Researcher: The target is a DUF1349 domain-containing protein from Streptomyces: MHEIHSVFEPLAGRSVWDVQVPGFVDRDEAVPRFMPLAATVYLALGEGYFRLDSVGNYGQLAMSLVTETEPPPALQGEDEEFTLASCGDSFFADSYSEYRITRIRYALNNESVPGGGTVRCAEFEFENRFVVFADPMYHFGIRLQGVGAYDRWVKDSRDESAAFGPTREGIWVPAKTT

The starting minibinder is: MTREELMEEAKESIKHAKKAIEKAKESPDEDNLDNARFARNHLKVLYKALKKIPDVDLDEAAGEIKKLIDALEELL

In silico complex, binder last:
């Protein structure tokens, strides 16, 4: 449980100003559309990013602090229109520029390696009670949801427990420092 | 990506896309449909990457990926 907290500790006192999702603009149709490649998601910090990756067979959330975003591997050529979509307006309803993280709740199963920085899913709680719940969907992406989604996920995790062992929860709260 | 990396990614993606299609057909709930959309988007990018390299095995994988994209578009 506490082993994953070393991944979260650098976030103490830090603020998030956006949630950014990699993707491409699909121009094969008459109207171009953004196509998310949400195997990676970024929480934009004042400097750098907190990067979330969907990894593993049935989805684990790998988390790391990085200095910059990068295109997904399949887009690291010259031919694709890589774009980061700003999704902050879906989660942060106020006109504030940034929001401090006040709590992270997370769930573990037998596939999780908390010492290696992975959990099954995580809820990031912010000032003004804003919430981002990150659920790494099996192989292809991270589903992002808001308030209530973590509690629903935990309640409905029965099938998960049959395949991957019991769900265990943890909580990280940033240390109060100046 | 190298040829070897692309072939491995194609094999994994085909396997998981088939599962995503099966789950979404069996139970078209919000979670399974989101997974299917992400699968479709991933396969579209992978298809284009595979077609850039003239190679018989990559072309065969691209053909199967094209079929899965079509199935996903019809499902969604």
């Amino acid at each position: 449980m506490h082993e994953i907290h070393s991944v979260f500790e650098p976030l103490a006192g830090r603020s998030v100003w956006d949630v950014q999702v990699p993707g491409f603009v699909d121009r094969d149709e008459a109207v171009p559309r953004f196509m998310p490649l949400a195997a990676t998601v970024y929480l934009a910090l004042g400097e750098g990013y907190f990067r979330l990756d969907s990894v593993g067979n049935y989805g684990q959330l790998a988390m790391s602090l990085v200095t910059e975003t990068e295109p997904p591997p399949a887009l690291q050529g010259e031919d694709e229109e890589f774009t980061l979509a700003s999704c902050g307006d879906s989660f942060f309803a106020d006109s504030y520029s940034e929001y401090r993280i006040t709590r992270i709740r997370y769930a573990l199963n037998n596939e999780s390696v908390p010492g290696g920085g992975t959990v099954r899913c995580a809820e990031f709680e912010f000032e003004n009670r804003f919430v981002v719940f990150a659920d790494p969907m099996y192989h292809f992406g991270i589903r992002l949801q808001g308030v209530g989604a973590y509690d629903r996920w935990v309640k409905d995790s029965r099938d998960e427990s049959a395949a991957f062992g019991p769900t265990r929860e943890g909580i990280w709260v940033p240390a109060k420092t100046t | 990506m190298t040829r070897e990396e692309l072939m491995e990614e194609a094999k994994e993606s085909i396997k998981h896309a088939k599962k995503a299609i099966e789950k979404a057909k069996e139970s078209p709930d919000e979670d399974n449909l989101d997974n299917a959309r992400f699968a479709r988007n991933h396969l579209k990018v992978l298809y284009k990457a595979l077609k850039k390299i003239p190679d018989v095995d990559l072309d065969e994988a691209a053909g199967e990926i094209k079929k899965l994209i079509d199935a996903l578009e019809e499902l969604l």

Modeller: All structures and binding outcomes here are computed predictions, not measurements.

Researcher: If the binder takes Ala17 to Ser, Lys19 to Arg and Asn41 to Phe, does binding suffer?

Modeller: Yes, predicted binding suffers badly. On the binder's second helix, Asn41 lies against target Met35 and hydrogen-bonds to the Pro36 backbone. On its first helix, Ala17 grazes target Phe140 and Lys19 has no lasting partner. Phenylalanine cannot make that hydrogen bond, but the mutant has no reliable placement, so the cause is uncertain.

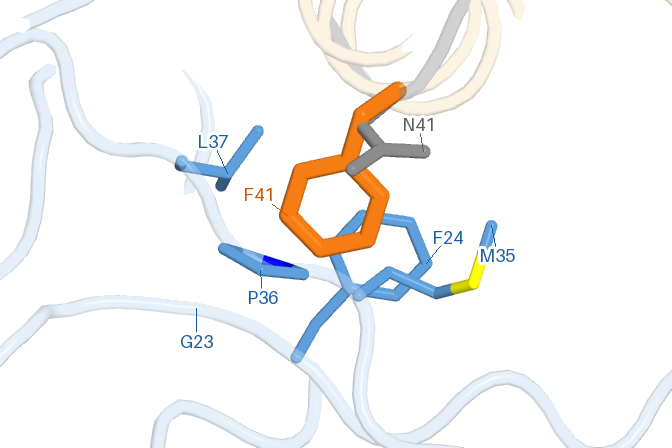
Binder Asn41 to Phe, overlaid on the earlier pose, with the old side chain gray, the new one orange and target residues including Met35 and Pro36 blue. Dashes in these pictures mark polar contacts in a single prediction; the text goes by what most predictions agree on, which may be fewer bonds.

Researcher: Does the binder bind better or worse after Met1 to Phe, Glu30 to Asp and Asn41 to Met?

Modeller: Far worse, by prediction. Originally, binder Met1 touches target Pro73 and Glu30 forms a salt bridge with target Arg143. The mutant's placement is too uncertain to give new contacts. Losing the Asn41 amide is again a suspect, though not isolated.

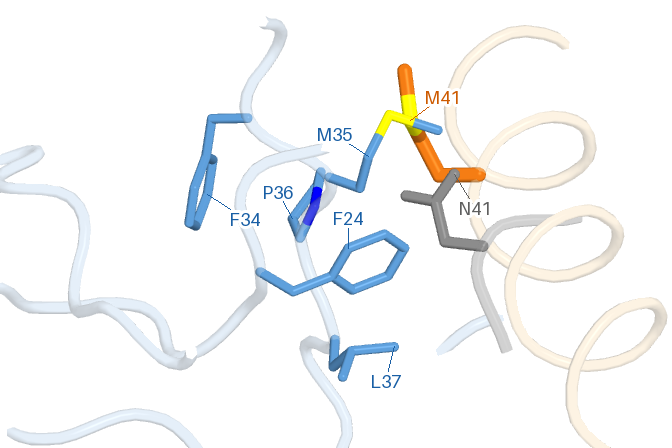
Binder Asn41 to Met, beside target Met35, Pro36 and Leu37.

Researcher: Is the interaction likely to be reinforced by Asp31 to Lys, Phe38 to Met and Val45 to Ala?

Modeller: Yes, it is predicted to be reinforced, and this mutant becomes the parent sequence for further edits. All three sit on the second helix. Lys31 trades a salt bridge with target Arg143 for packing against it and Met137. Met38 keeps target Phe140, Gly141 and Ile142 but gives up target Ala38 and Met137. Ala45 keeps target Phe24 and Leu37 while releasing Ala74 and Leu75. Binder Glu9 also gains a hydrogen bond to target His139. No single edit can take the credit.

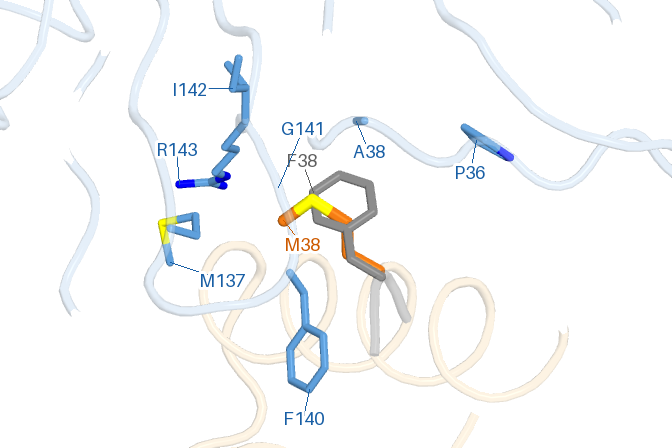
Binder Phe38 to Met, beside target Phe140, Gly141 and Ile142.

Researcher: Is Asn35 to Tyr a gain, a loss or neutral for binding?

Modeller: A predicted gain, and it joins the parent sequence. On the second helix, Asn35 touches only target Met137. Tyrosine also reaches Tyr138 and Phe140 and hydrogen-bonds to the His139 backbone, while binder His16 gains target Tyr58. A ring with a polar tip probably suits this patch by covering nonpolar surface while satisfying a backbone group.

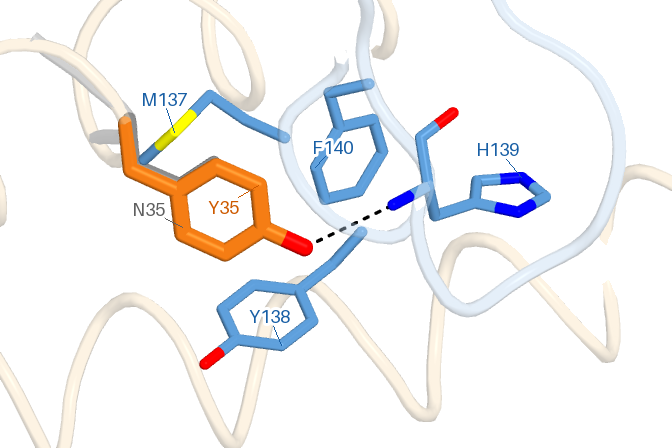
Binder Asn35 to Tyr, beside target Met137, Tyr138, His139 and Phe140.

Researcher: Could Glu30 to Gln, His42 to Arg and Ala49 to Ile weaken the interaction?

Modeller: Yes, they are expected to weaken it greatly. Along the binder's second helix, Glu30 and Ala49 only brush target Arg143 and Ala74, respectively, whereas His42 rests on target Phe140. Arginine may fit poorly there, but with combined edits and no dependable complex, that is conjecture.

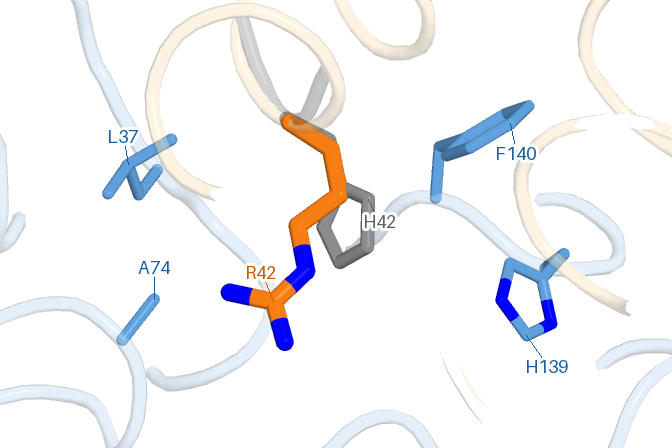
Binder His42 to Arg, overlaid on the earlier pose, near target His139 and Phe140.

Researcher: Does Asn41 to Leu alone leave binding intact?

Modeller: No, it severely impairs predicted binding. Leucine still touches target Met35 and Pro36, but the backbone hydrogen bond disappears, as do contacts made by binder His16, Ala17 and Lys31. Leucine is close to asparagine in size, so the amide seems to be what matters, consistent with the phenylalanine and methionine mutants.

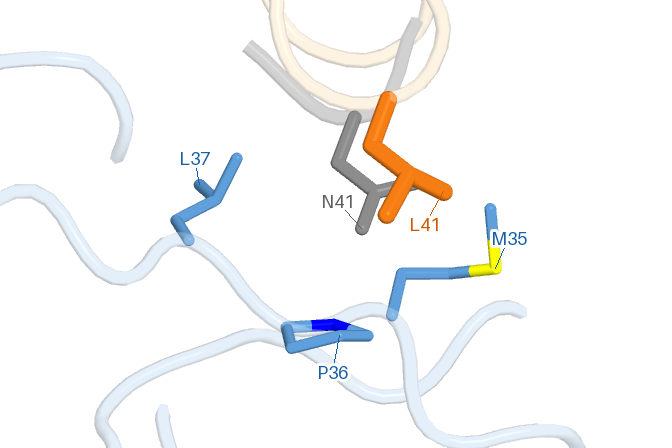
Binder Asn41 to Leu, beside target Met35, Pro36 and Leu37.

Researcher: With His16 to Arg, Lys19 to Arg and Arg40 to Gln, does binding suffer?

Modeller: Yes, modelled binding suffers heavily. Arg16 keeps target His139 and Phe140 but exchanges Tyr58 for a hydrogen bond to the Asn57 backbone. Arg19 finds no stable partner. Gln40 removes a positive charge near target Arg33, yet loses target Met35. Binder Tyr35 also loses its hydrogen bond. The losses may outweigh the gains, but the edits cannot be separated.

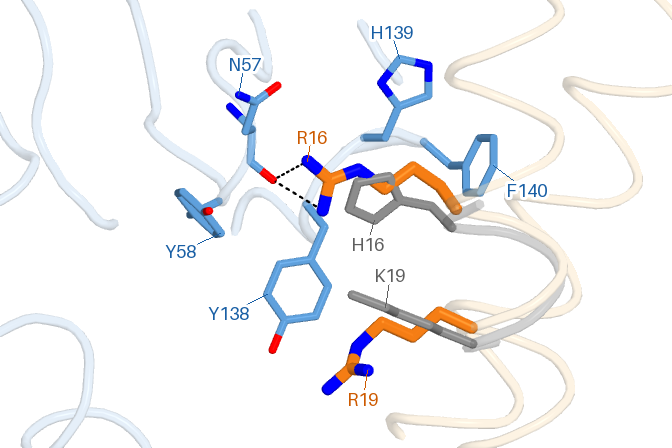
Binder His16 to Arg and Lys19 to Arg, near target Asn57, Tyr58, His139 and Phe140.

Researcher: Is binding better or worse after Glu12 to His?

Modeller: Worse, as computed. Glu12, on the first helix, hydrogen-bonds to target Asn57, whereas histidine merely skims Asn57 and His139. Binder His16, Ala17 and Tyr35 lose contacts too, suggesting that glutamate helps seat this region.

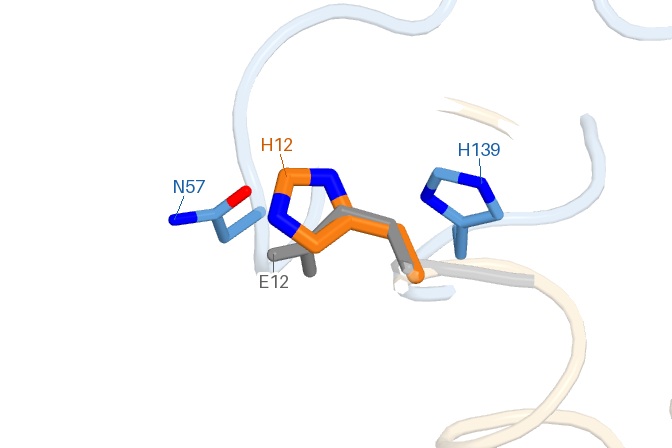
Binder Glu12 to His, beside target Asn57 and His139.

Researcher: Are Met38 to Trp, Asn41 to Leu and Lys48 to Asn likely to reinforce the interaction?

Modeller: No, they are predicted to undermine it sharply, with no trustworthy bound arrangement. In the parent sequence, Met38 nestles against target Met137, Phe140, Gly141 and Ile142, while Lys48 hardly reaches the target. Tryptophan might crowd that site, but Asn41 to Leu is already very costly alone.

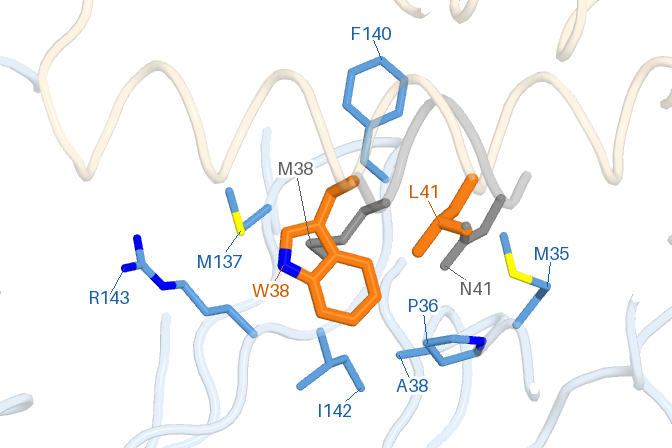
Binder Met38 to Trp and Asn41 to Leu, near target Met35, Pro36, Phe140 and Ile142.

Researcher: How would you label Tyr35 to Ser: gain, loss or neutral?

Modeller: A predicted loss. Serine only grazes target Met137 and Tyr138, without tyrosine's Phe140 packing or His139 backbone bond. A hydroxyl apparently needs the ring's reach and surface to be useful here.

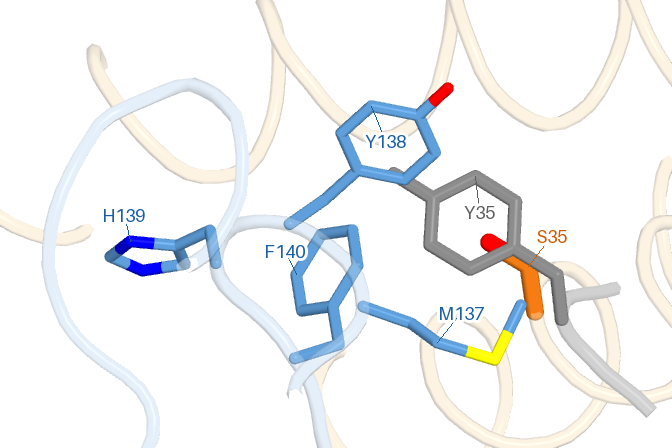
Binder Tyr35 to Ser, beside target Met137, Tyr138, His139 and Phe140.

Researcher: Could Lys31 to Tyr weaken the interaction?

Modeller: Unlikely; predicted binding stays similar, and the parent sequence keeps lysine. Both side chains lie against target Met137 and Arg143, so positive charge seems unnecessary here. Binder Glu30 gains a salt bridge to target Arg143 without evident net benefit.

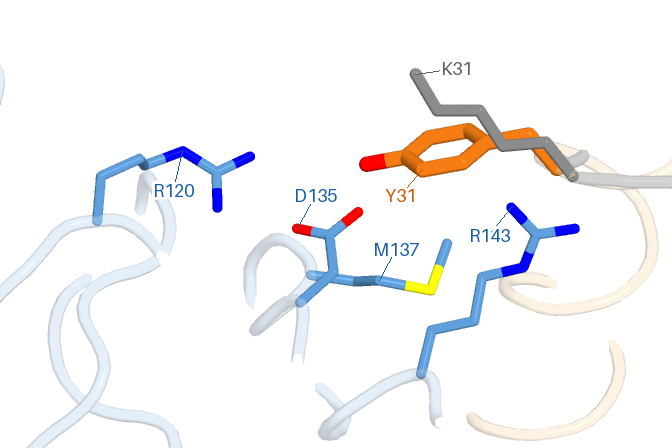
Binder Lys31 to Tyr, beside target Met137 and Arg143.

Researcher: Does Ala39 to Trp leave binding intact?

Modeller: No, it drastically impairs modelled binding. Ala39, on the second helix, sits directly against target Phe140, and the mutant cannot be placed with confidence. There is probably no room for so large a ring.

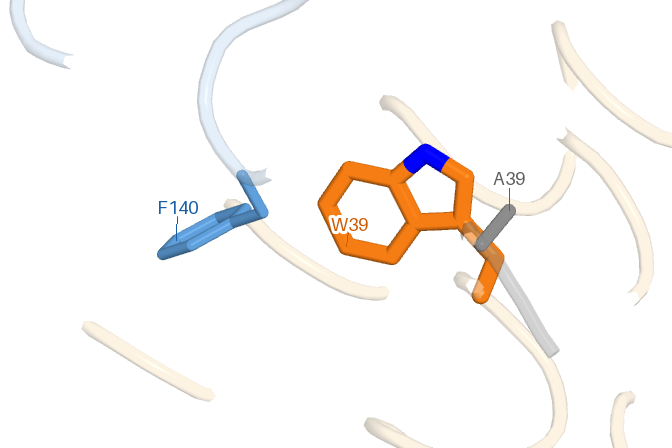
Binder Ala39 to Trp, beside target Phe140.

Researcher: If the edits are Glu9 to His, Ala39 to Leu and Lys44 to Arg, does binding suffer?

Modeller: Yes, it is predicted to suffer greatly. In the parent sequence, Glu9 hydrogen-bonds to target His139 and Lys44 forms a salt bridge with target Asp26. No credible complex shows what replaces these. Crowding at binder position 39 would fit the tryptophan result, though the other edits may contribute.

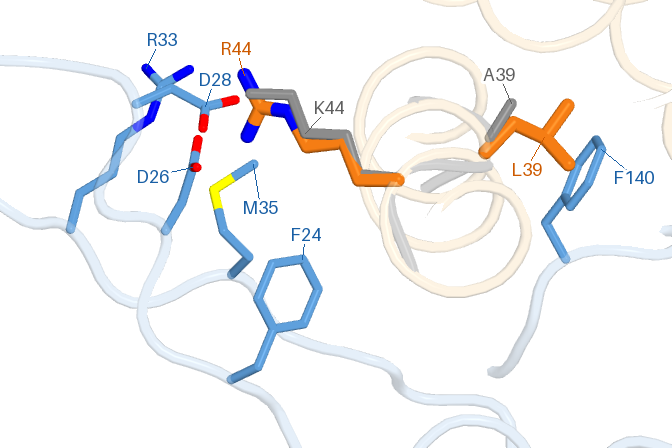
Binder Lys44 to Arg and Ala39 to Leu, overlaid on the earlier pose, near target Asp26, Arg33 and Phe140.

Researcher: Does the binder do better or worse with His16 to Gln, Met38 to Phe and Arg40 to His?

Modeller: Far worse, by prediction. Gln16 keeps target His139 and Phe140 but loses Tyr58, and His40 scarcely reaches target Met35. Binder Glu73 loses its salt bridge to target Arg33. Phe38 keeps methionine's partners and adds target Ala38 and Arg143, so wider contact at one position does not guarantee a better design. Which edit is responsible remains unclear.

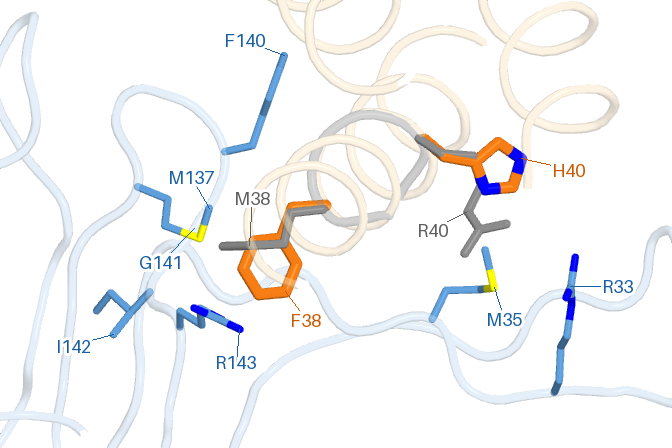
Binder Met38 to Phe and Arg40 to His, near target Arg33, Met35, Phe140 and Ile142.

Researcher: Is Met38 to Val likely to reinforce the interaction?

Modeller: No, it is expected to undermine it severely. Methionine spans target Met137, Phe140, Gly141 and Ile142, while valine reaches only Phe140. Binder His16, Lys31 and Asp34 also lose packing. Valine is probably too short, and its branching is less favorable in a helix.

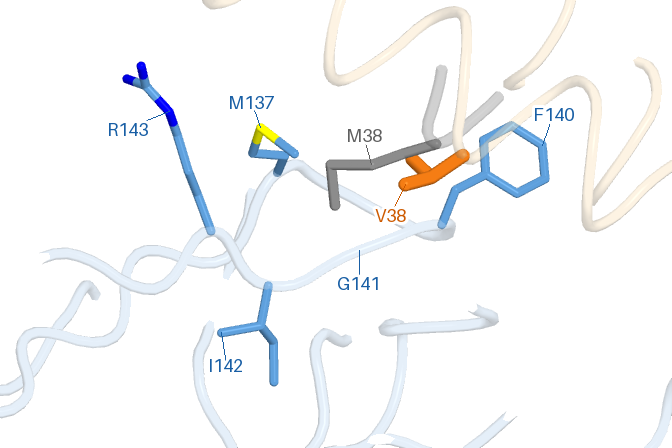
Binder Met38 to Val, beside target Met137, Phe140, Gly141 and Ile142.

Researcher: Which design is best overall?

Modeller: The one carrying Asp31 to Lys, Asn35 to Tyr, Phe38 to Met and Val45 to Ala, predicted to bind far better than the start: MTREELMEEAKESIKHAKKAIEKAKESPDEKNLDYARMARNHLKALYKALKKIPDVDLDEAAGEIKKLIDALEELL

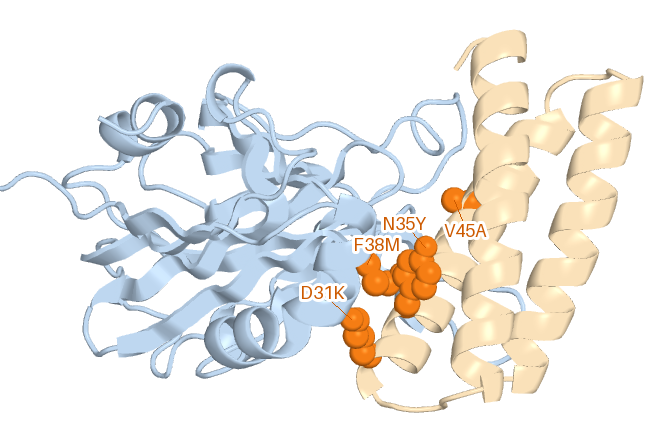
The final complex, with the target pale blue, the binder pale orange and side chains that differ from the start as orange spheres.

Researcher: What does this target want from a binder?

Modeller: The predictions favor a second helix fitted closely around target Phe140: a hydrogen-bonding aromatic at binder position 35, a long, flexible nonpolar chain at 38 and a small residue at 39. They also favor Asn41 for bonding to the target's Pro36 backbone and, on the first helix, Glu12 for reaching target Asn57. Position 31 accepts lysine or tyrosine. Binder His16, Arg40, His42 and Lys44 look worth keeping, though that evidence comes only from combined edits. The predictions disfavor bulk at 39, short side chains at 35 or 38, histidine at 12 and nonpolar replacements at 41.